The target is a KaiB domain-containing protein from Gammaproteobacteria, and the binder was a nanobody set against a patch of its helices, strands and loops.

Target sequence: MTNKNTTPITISKNLLRLFVLGYTPIAKRAIENLNTVCNRSEISANYAFEVINLYDYPEYAEQEKIIATPLLIIKNKPSPMRLIGDLSNKDKVLEALIIGMLNYD

Starting nanobody: EVQLVESGGRLVRTGGSLRLSCAASGFNFFFLNMGWFRQAPGKEREVVAAIRSSDNETTHASFVKGRFTISRDNAKNTVYLQMNSLKPEDTAVYYCAATPNVEIRRPDDFHYWGQGTQVTVSS

Computed backbone of the complex, before any changes:
């Protein structure tokens, strides 16, 4: 059950969250690499993504048990997939996103 | 590669109106929160307005309250700034900016920037 149906523009896409701690060079690389992977049409049709700076939202560090950044969290069953680092291995990122699409309800 | 191209900046008289446009390419526009910033000579770059991609929620700086309106047209990959009741103090270079970042208040929150368009308001 989701509340996504109350916001038609906010479509029923799997939400990707990339957590950073400031906009360090590694964080900027992760953002750009994720952007590159998400520009593929099959990915952009199935995902929305957002970047969360832990300096602005420190509560996420405890809630998501974040001990290193950048951290990409991909909703998945039975538990989220977590990718740490600058996301430079784009094939690995793409593979994880495909798995997440297959398991998205 | 993301490109942001501003247009519409020109000389206008005090009390006049002007609409700025920013065309975005090289990124899925649906992921981008968009903003307008300005920088007057000798001043720091400051946010004018921002609009979220997810729900089109807008924010506007207090110094433009009621005079400027940000909007977006997702079909054209374009963001707009409608500026009414212009004052000489609105004279600045106006920049379009884009980011997937949730927080969209500061220049550092924005990852992509345009080249800027000059707006000059004469008395």
């Amino acid at each position: 059950m989701t509340n996504k149906n109350t916001t038609p523009i906010t479509i029923s896409k799997n939400l990707l969250r990339l957590f950073v701690l400031g906009y360090t060079p590694i964080a900027k690389r992760a953002i750009e690499n994720l952007n590159t992977v998400c520009n593929r049409s099959e990915i952009s049709a199935n995902y929305a993504f957002e970047v969360i700076n832990l300096y602005d939202y420190p509560e996420y560090a405890e809630q998501e048990k974040i001990i290193a950044t950048p951290l990409l969290i991909i909703k998945n069953k039975p538990s989220p997939m977590r990718l740490i680092g600058d996301l430079s291995n784009k094939d690995k990122v793409l593979e994880a996103l495909i798995i997440g699409m297959l398991n998205y309800d | 590669e993301v490109q942001l191209v501003e247009s519409g900046g020109r000389l206008v008289r005090t009390g006049g109106s002007l609409r700025l446009s920013c065309a975005a390419s090289g990124f899925n526009f649906f992921f981008l929160n968009m903003g307008w910033f300005r920088q007057a000579p000798g001043k720091e770059r400051e946010v004018v307005a921002a609009i979220r991609s997810s729900d089109n929620e807008t924010t506007h700086a207090s110094f433009v309250k009621g005079r400027f309106t940000i909007s977006r047209d997702n079909a054209k990959n374009t963001v707009y700034l409608q500026m009414n009741s212009l004052k000489p103090e609105d004279t600045a270079v106006y920049y379009c900016a884009a980011t997937p970042n949730v927080e969209i208040r500061r220049p550092d929150d924005f990852h992509y920037w345009g080249q800027g368009t000059q707006v000059t308001v004469s008395s």

On the target, the site ran from a helical side (Ile31, Glu32, Asn35, Cys38, Ser44) across strand residues between Tyr47 and Asn53 to the loop residues Tyr23, Asp56 and Tyr57. The nanobody's CDR1 loop lay mainly against the helical side, and CDR3 against the strand and loops. Numbering is sequential along each chain and follows no antibody scheme. Every structure and binding effect described here was predicted by computation, and none was measured.

## Step 1: Arg106→Phe

Arg106→Phe in CDR3 left the binder's predicted hold on the target looser than at the start. The arginine had formed a salt bridge with target Asp56, whereas the variant could not be placed with confidence. A neutral ring cannot pair with a carboxylate in that way, which probably explains the loss. The starting design remained the current lead.

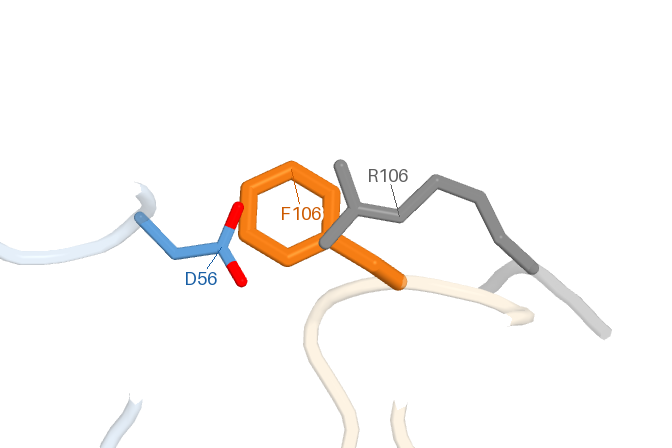
Arg106→Phe laid onto the earlier pose, with the old side chain in gray, the new one in orange and target Asp56 in blue. Dashes in these pictures mark polar contacts in a single prediction; the text counts only contacts that most of the models share.

## Step 2: Val102→Pro

Binding was modelled for Val102→Pro in CDR3, and the mutation hurt it. Valine had rested against target Glu50, Ile52 and Tyr57 while its backbone hydrogen-bonded to that of target Val51. No reliable complex emerged with proline, which lacks an amide hydrogen and restricts the backbone, so it may have disrupted this pairing. Valine was kept.

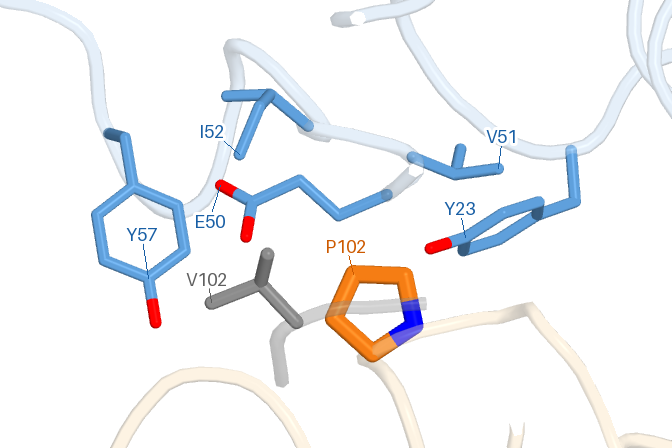
Val102→Pro with target Tyr23, Glu50, Val51, Ile52 and Tyr57.

## Step 3: Arg106→Asn

With Arg106→Asn, predicted binding deteriorated relative to the current lead. The variant's position on the target was uncertain, and the mutation was dropped. Asparagine is polar but short and uncharged. Since both it and phenylalanine fell short, the positive charge offered to target Asp56 was probably what mattered.

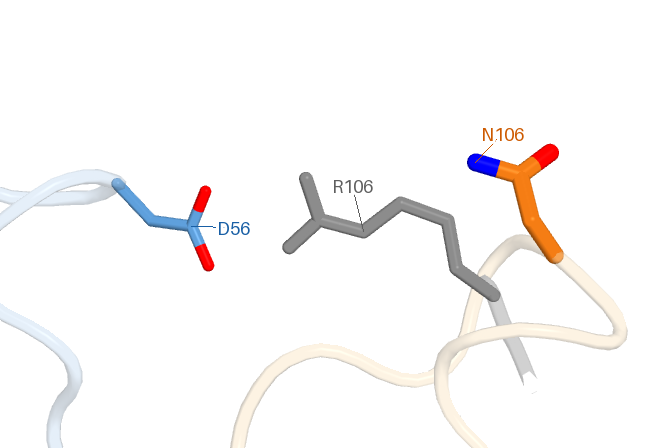
Arg106→Asn beside target Asp56.

## Step 4: Asn28→Asp

Making Asn28→Asp in CDR1 was expected to compromise binding. The asparagine had hydrogen-bonded to target Ser44 and, through its backbone, to target Asn39. Aspartate gave no trustworthy arrangement and was not adopted. It has nearly the same shape, so the added charge or the loss of a hydrogen-bond donor was the likely cause.

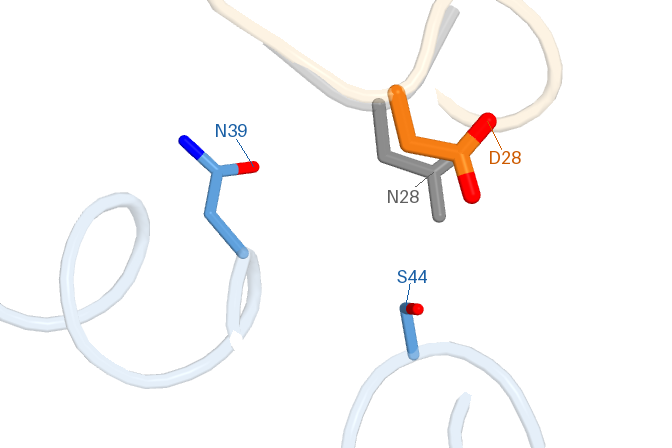
Asn28→Asp superimposed on the earlier pose, with target Asn39 and Ser44.

## Step 5: Asn101→Asp

Asn101→Asp in CDR3 made the computed hold far tighter, and the variant became the current lead. Aspartate kept the hydrogen bond and packing with target Tyr23, lost the contact with target Val51, and sat near the like charge of target Asp56.

These local changes do not explain the gain, but the whole binder also shifted. Its Phe27 moved from target Phe49 to Ile31, and its Asn28 gained hydrogen bonds with target Asn35. Binder Pro100 and His111 lost their packing against target Phe49 and Ile31, respectively. The benefit may have come from this new seating.

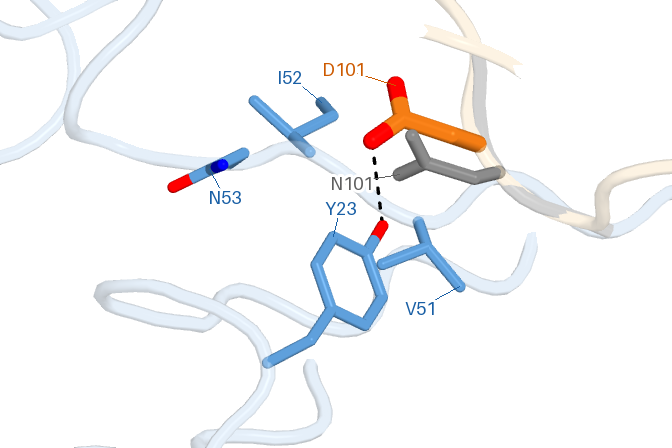
Asn101→Asp with target Tyr23, Val51, Ile52 and Asn53.

## Step 6: Phe30→Leu

Binding was computed for Phe30→Leu in CDR1, which helped it and was carried forward. Phenylalanine had pressed against target Ser44, while leucine only grazed it. Binder Asn28 picked up a hydrogen bond to that serine in place of bonds to target Asn35, and binder Phe31 traded contact with target Leu34 for Ser44. The smaller side chain may have let its neighbours settle around the serine.

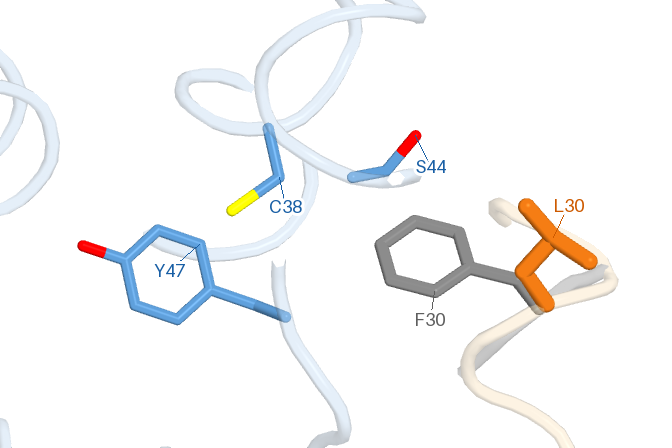
Phe30→Leu near target Cys38, Ser44 and Tyr47.

## Step 7: Phe31→Val

For Phe31→Val in CDR1, modelled binding declined against the current lead. The ring had spanned target Cys38, Ser44 and Phe49, whereas valine reached only Ala48 and Phe49. Binder Asn28 also lost hydrogen bonds to target Cys38 and Ser44. Valine seemed too small to bridge helix and strand, and polar contacts gained by binder Arg106 and Tyr112 did not compensate. Phenylalanine stayed.

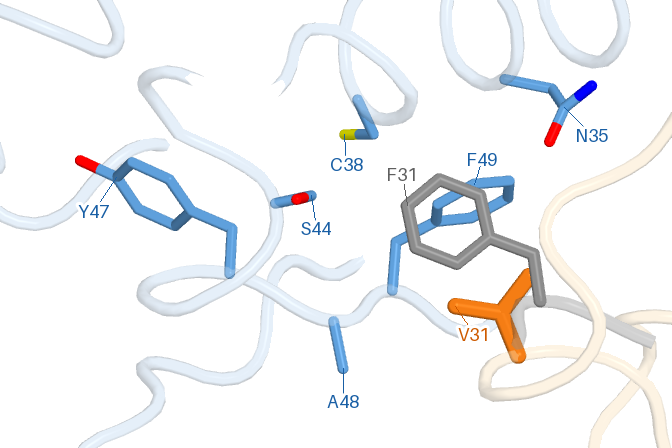
Phe31→Val among target Asn35, Cys38, Ser44, Tyr47, Ala48 and Phe49.

## Step 8: Glu103→Pro

Introducing Glu103→Pro in CDR3 was predicted to compromise binding severely. Glutamate had hydrogen-bonded to target Tyr57, and with proline no dependable binding position was found. Proline's side chain cannot make that bond, and its ring may also have distorted the backbone next to binder Val102. The mutation was discarded.

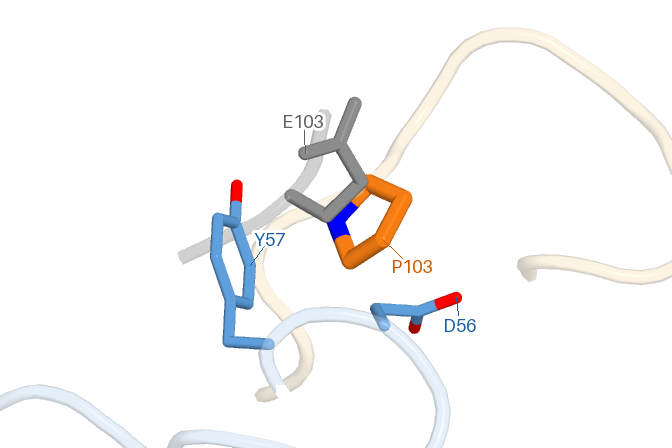
Glu103→Pro beside target Asp56 and Tyr57.

## Step 9: Phe27→Ser

Phe27→Ser in CDR1 left the modelled grip far looser than the current lead's. Phenylalanine had lain against Ile31 and Asn35 on the target's helical side. The serine variant could not be positioned reliably and was set aside. A small hydroxyl side chain probably left uncovered the surface that the ring had buried.

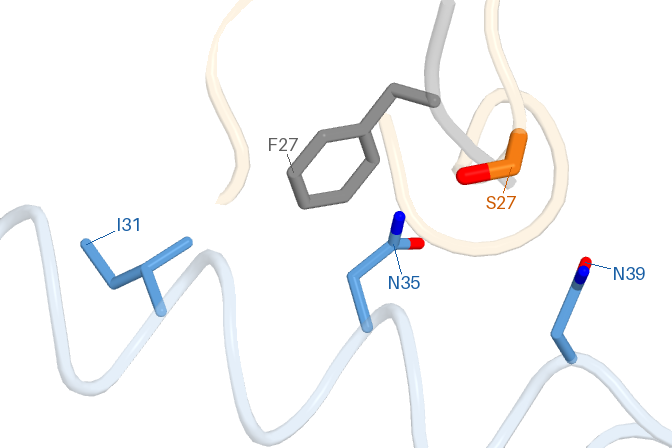
Phe27→Ser overlaid on the earlier pose, with target Ile31, Asn35 and Asn39.

## Step 10: Pro100→Leu

When Pro100→Leu in CDR3 was evaluated, it hurt predicted binding badly. Proline had packed against target Phe49 and Val51, with a backbone hydrogen bond to the latter. Leucine kept both Val51 interactions but touched target Ile31 instead of Phe49, and binder Val102 lost contact with target Ile52. Proline's rigidity may have held the loop in shape along the strand, and it was retained.

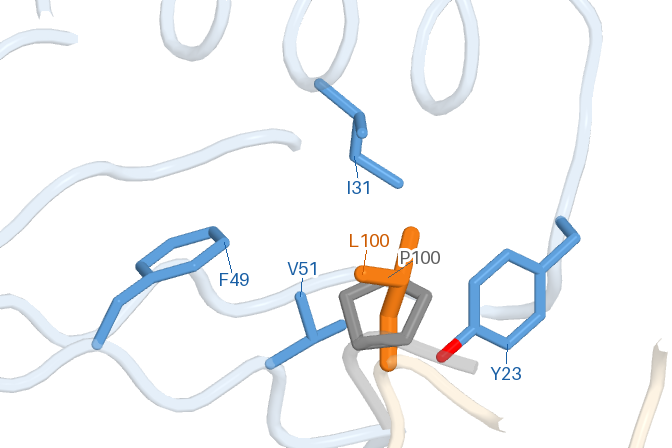
Pro100→Leu with target Tyr23, Ile31, Phe49 and Val51.

## Step 11: Phe27→Asn

With Phe27→Asn, computed binding deteriorated sharply, and the current lead stood. No convincing complex replaced the one in which the ring met target Ile31 and Asn35. Asparagine is larger than serine yet also fared badly, suggesting that this position needed a broad nonpolar surface more than hydrogen-bonding groups.

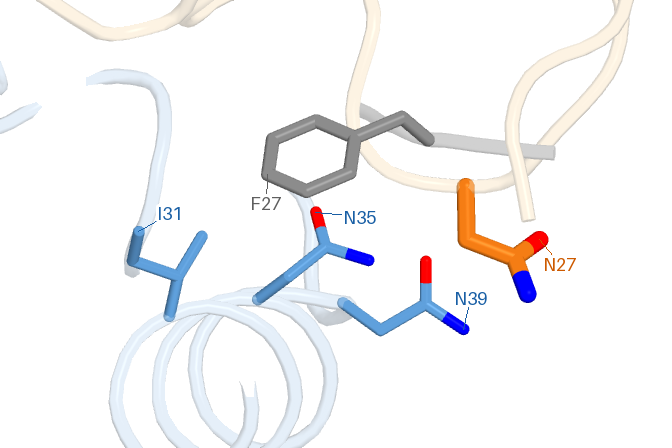
Phe27→Asn placed on the earlier pose, with target Ile31, Asn35 and Asn39.

## Step 12: His111→Leu

Making His111→Leu in CDR3 was expected to improve binding greatly, and this variant became the current lead. Both side chains packed against target Tyr23. Elsewhere, binder Arg106 regained its salt bridge with target Asp56, and binder Asn28 lost a hydrogen bond to the backbone of target Cys38. Leucine may have been a better nonpolar partner for the tyrosine ring, although the contacts alone do not account for so large a gain.

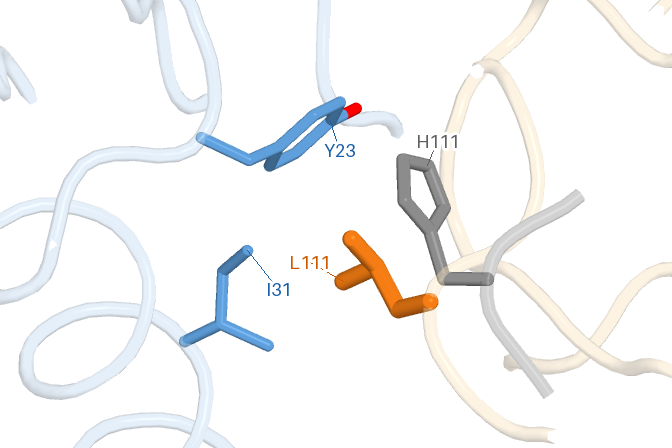
His111→Leu beside target Tyr23 and Ile31.

## Step 13: Pro100→His

Pro100→His left the predicted hold much looser and was rejected. Histidine preserved proline's contacts with target Phe49 and Val51, including the backbone bond, and added target Ile31. Binder Phe31 gained target Tyr47, while binder Glu103 lost its packing against target Asp56. The contacts offer little explanation, but as with leucine, the loss of proline's backbone constraint is a plausible one.

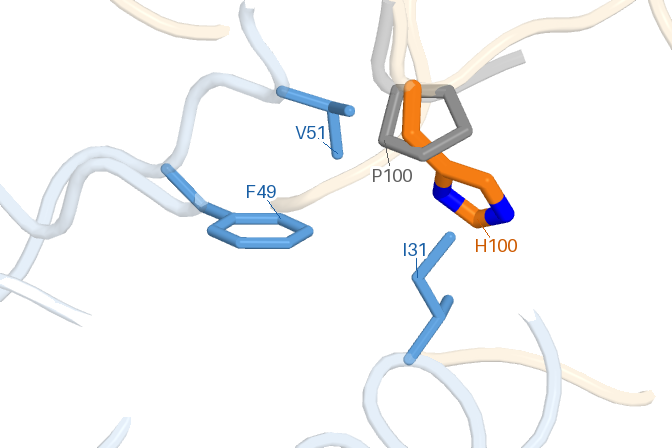
Pro100→His with target Ile31, Phe49 and Val51.

## Step 14: Leu111→Arg

Binding was modelled for Leu111→Arg, which harmed it greatly. Leucine had rested on target Tyr23, and the arginine variant had no well-defined placement. A long, charged side chain was probably costly to bury here, in keeping with the preference for leucine over the more polar histidine. Leucine stayed.

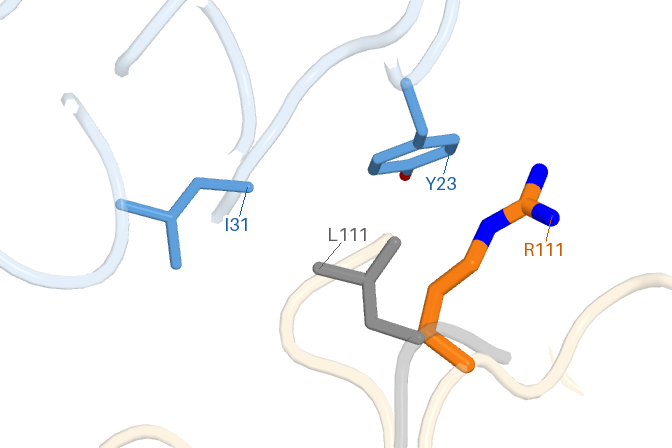
Leu111→Arg near target Tyr23 and Ile31.

## Step 15: Pro100→Leu with Leu111

For Pro100→Leu, now made in a lead carrying Leu111, predicted binding fell again, though less steeply than in step 10. This time leucine kept proline's contacts with target Phe49 and Val51. Binder Phe27 and Tyr112 gained contacts with target Glu32, while binder Glu103 came away from target Asp56. A loss with the same local partners again pointed to loop shape, and proline was kept.

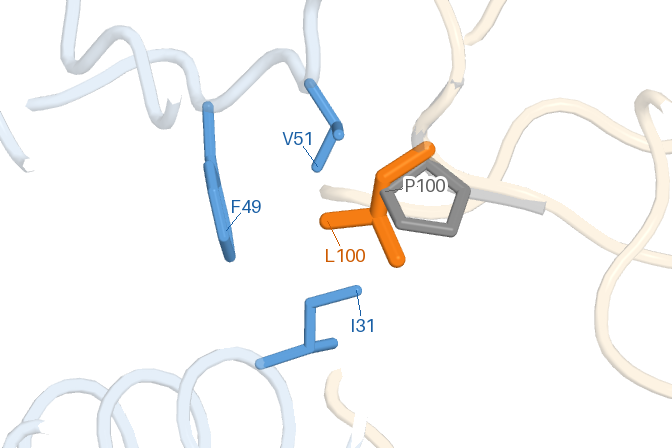
Pro100→Leu beside target Ile31, Phe49 and Val51.

## Step 16: Asp101→Asn

Restoring the starting residue with Asp101→Asn was expected to compromise binding. Asparagine kept the hydrogen bond and packing with target Tyr23 and removed the like charge near target Asp56, so the contacts do not explain the decline. The result agreed with step 5, however, and a carboxylate may accept a stronger hydrogen bond from tyrosine than an amide does. Aspartate was retained.

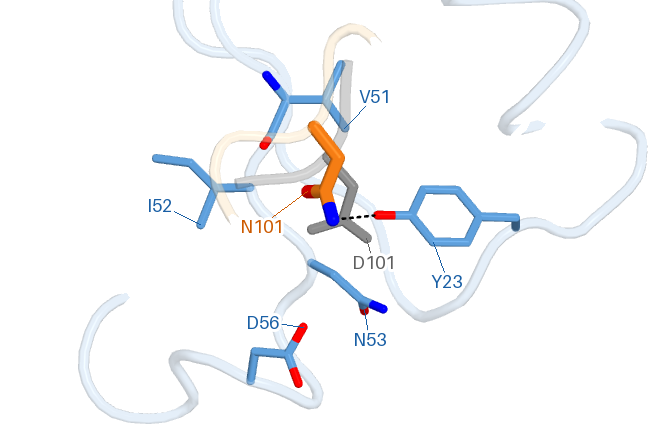
Asp101→Asn with target Tyr23, Val51, Ile52, Asn53 and Asp56.

## Step 17: Val102→His

Val102→His left the computed hold about as it was, so the current lead kept valine. Histidine maintained the packing against target Glu50, Ile52 and Tyr57 and the backbone bond to Val51, and added a hydrogen bond to Glu50 without evident benefit. Taken with step 2, this suggested that backbone pairing mattered more here than the exact side chain.

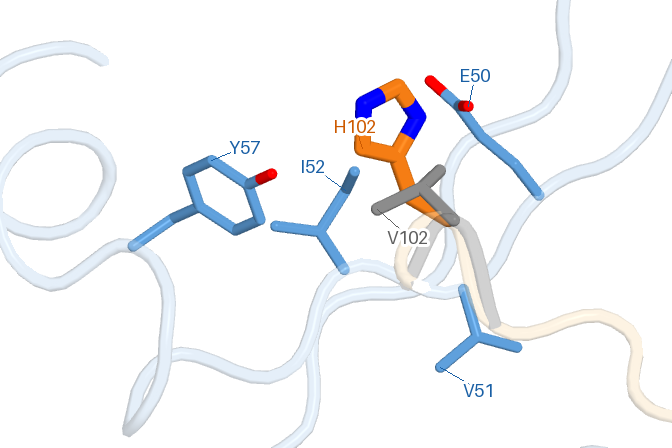
Val102→His among target Glu50, Val51, Ile52 and Tyr57.

## Step 18: Asp109→Tyr

When Asp109→Tyr in CDR3 was evaluated, it hurt predicted binding and was not kept. Aspartate had sat near the like charge of target Asp56. Tyrosine packed against target Tyr23, Asn53 and Asp56 and hydrogen-bonded to the last two. Binder Pro100 gained target Ile31, but binder Glu103 lost its packing against target Asp56 and Tyr57. The bulky ring may have won its contacts at the expense of more useful ones.

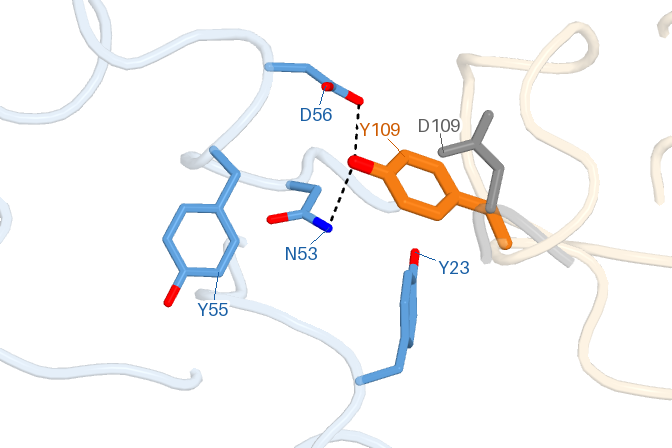
Asp109→Tyr with target Tyr23, Asn53, Tyr55 and Asp56.

## The final design and what the target wants

The best design overall carried Phe30→Leu, Asn101→Asp and His111→Leu. It was predicted to bind far better than the start, with a confidently modelled interface.

Final nanobody: EVQLVESGGRLVRTGGSLRLSCAASGFNFLFLNMGWFRQAPGKEREVVAAIRSSDNETTHASFVKGRFTISRDNAKNTVYLQMNSLKPEDTAVYYCAATPDVEIRRPDDFLYWGQGTQVTVSS

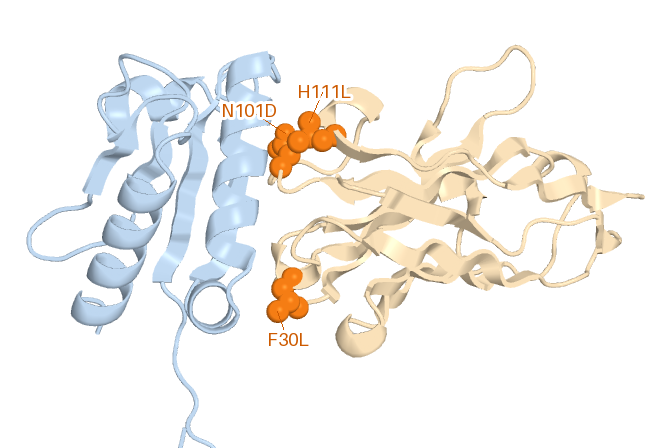
The final complex, with the target in pale blue, the binder in pale orange and the side chains that differ from the start as orange spheres.

In CDR3, the predictions favored a backbone paired with target Val51 through binder positions 100 and 102, with proline at 100 and either valine or histidine at 102. Target Tyr23 was best served by a hydrogen-bonding aspartate at 101 and a nonpolar leucine at 111. Glutamate at 103 suited target Tyr57, and arginine at 106 supplied a positive charge for target Asp56.

In CDR1, they favored phenylalanine at 27 against target Ile31 and Asn35, and another at 31 across target Cys38, Ser44 and Phe49. Between these, neutral asparagine was preferred to aspartate at 28, and leucine to phenylalanine at 30.

The predictions argued against small side chains at binder positions 27 and 31, leucine or histidine at 100, proline at 102 or 103, neutral replacements at 106, tyrosine at 109 and arginine at 111. Neither adding contacts nor removing an apparent charge repulsion was enough to ensure better predicted binding to this target.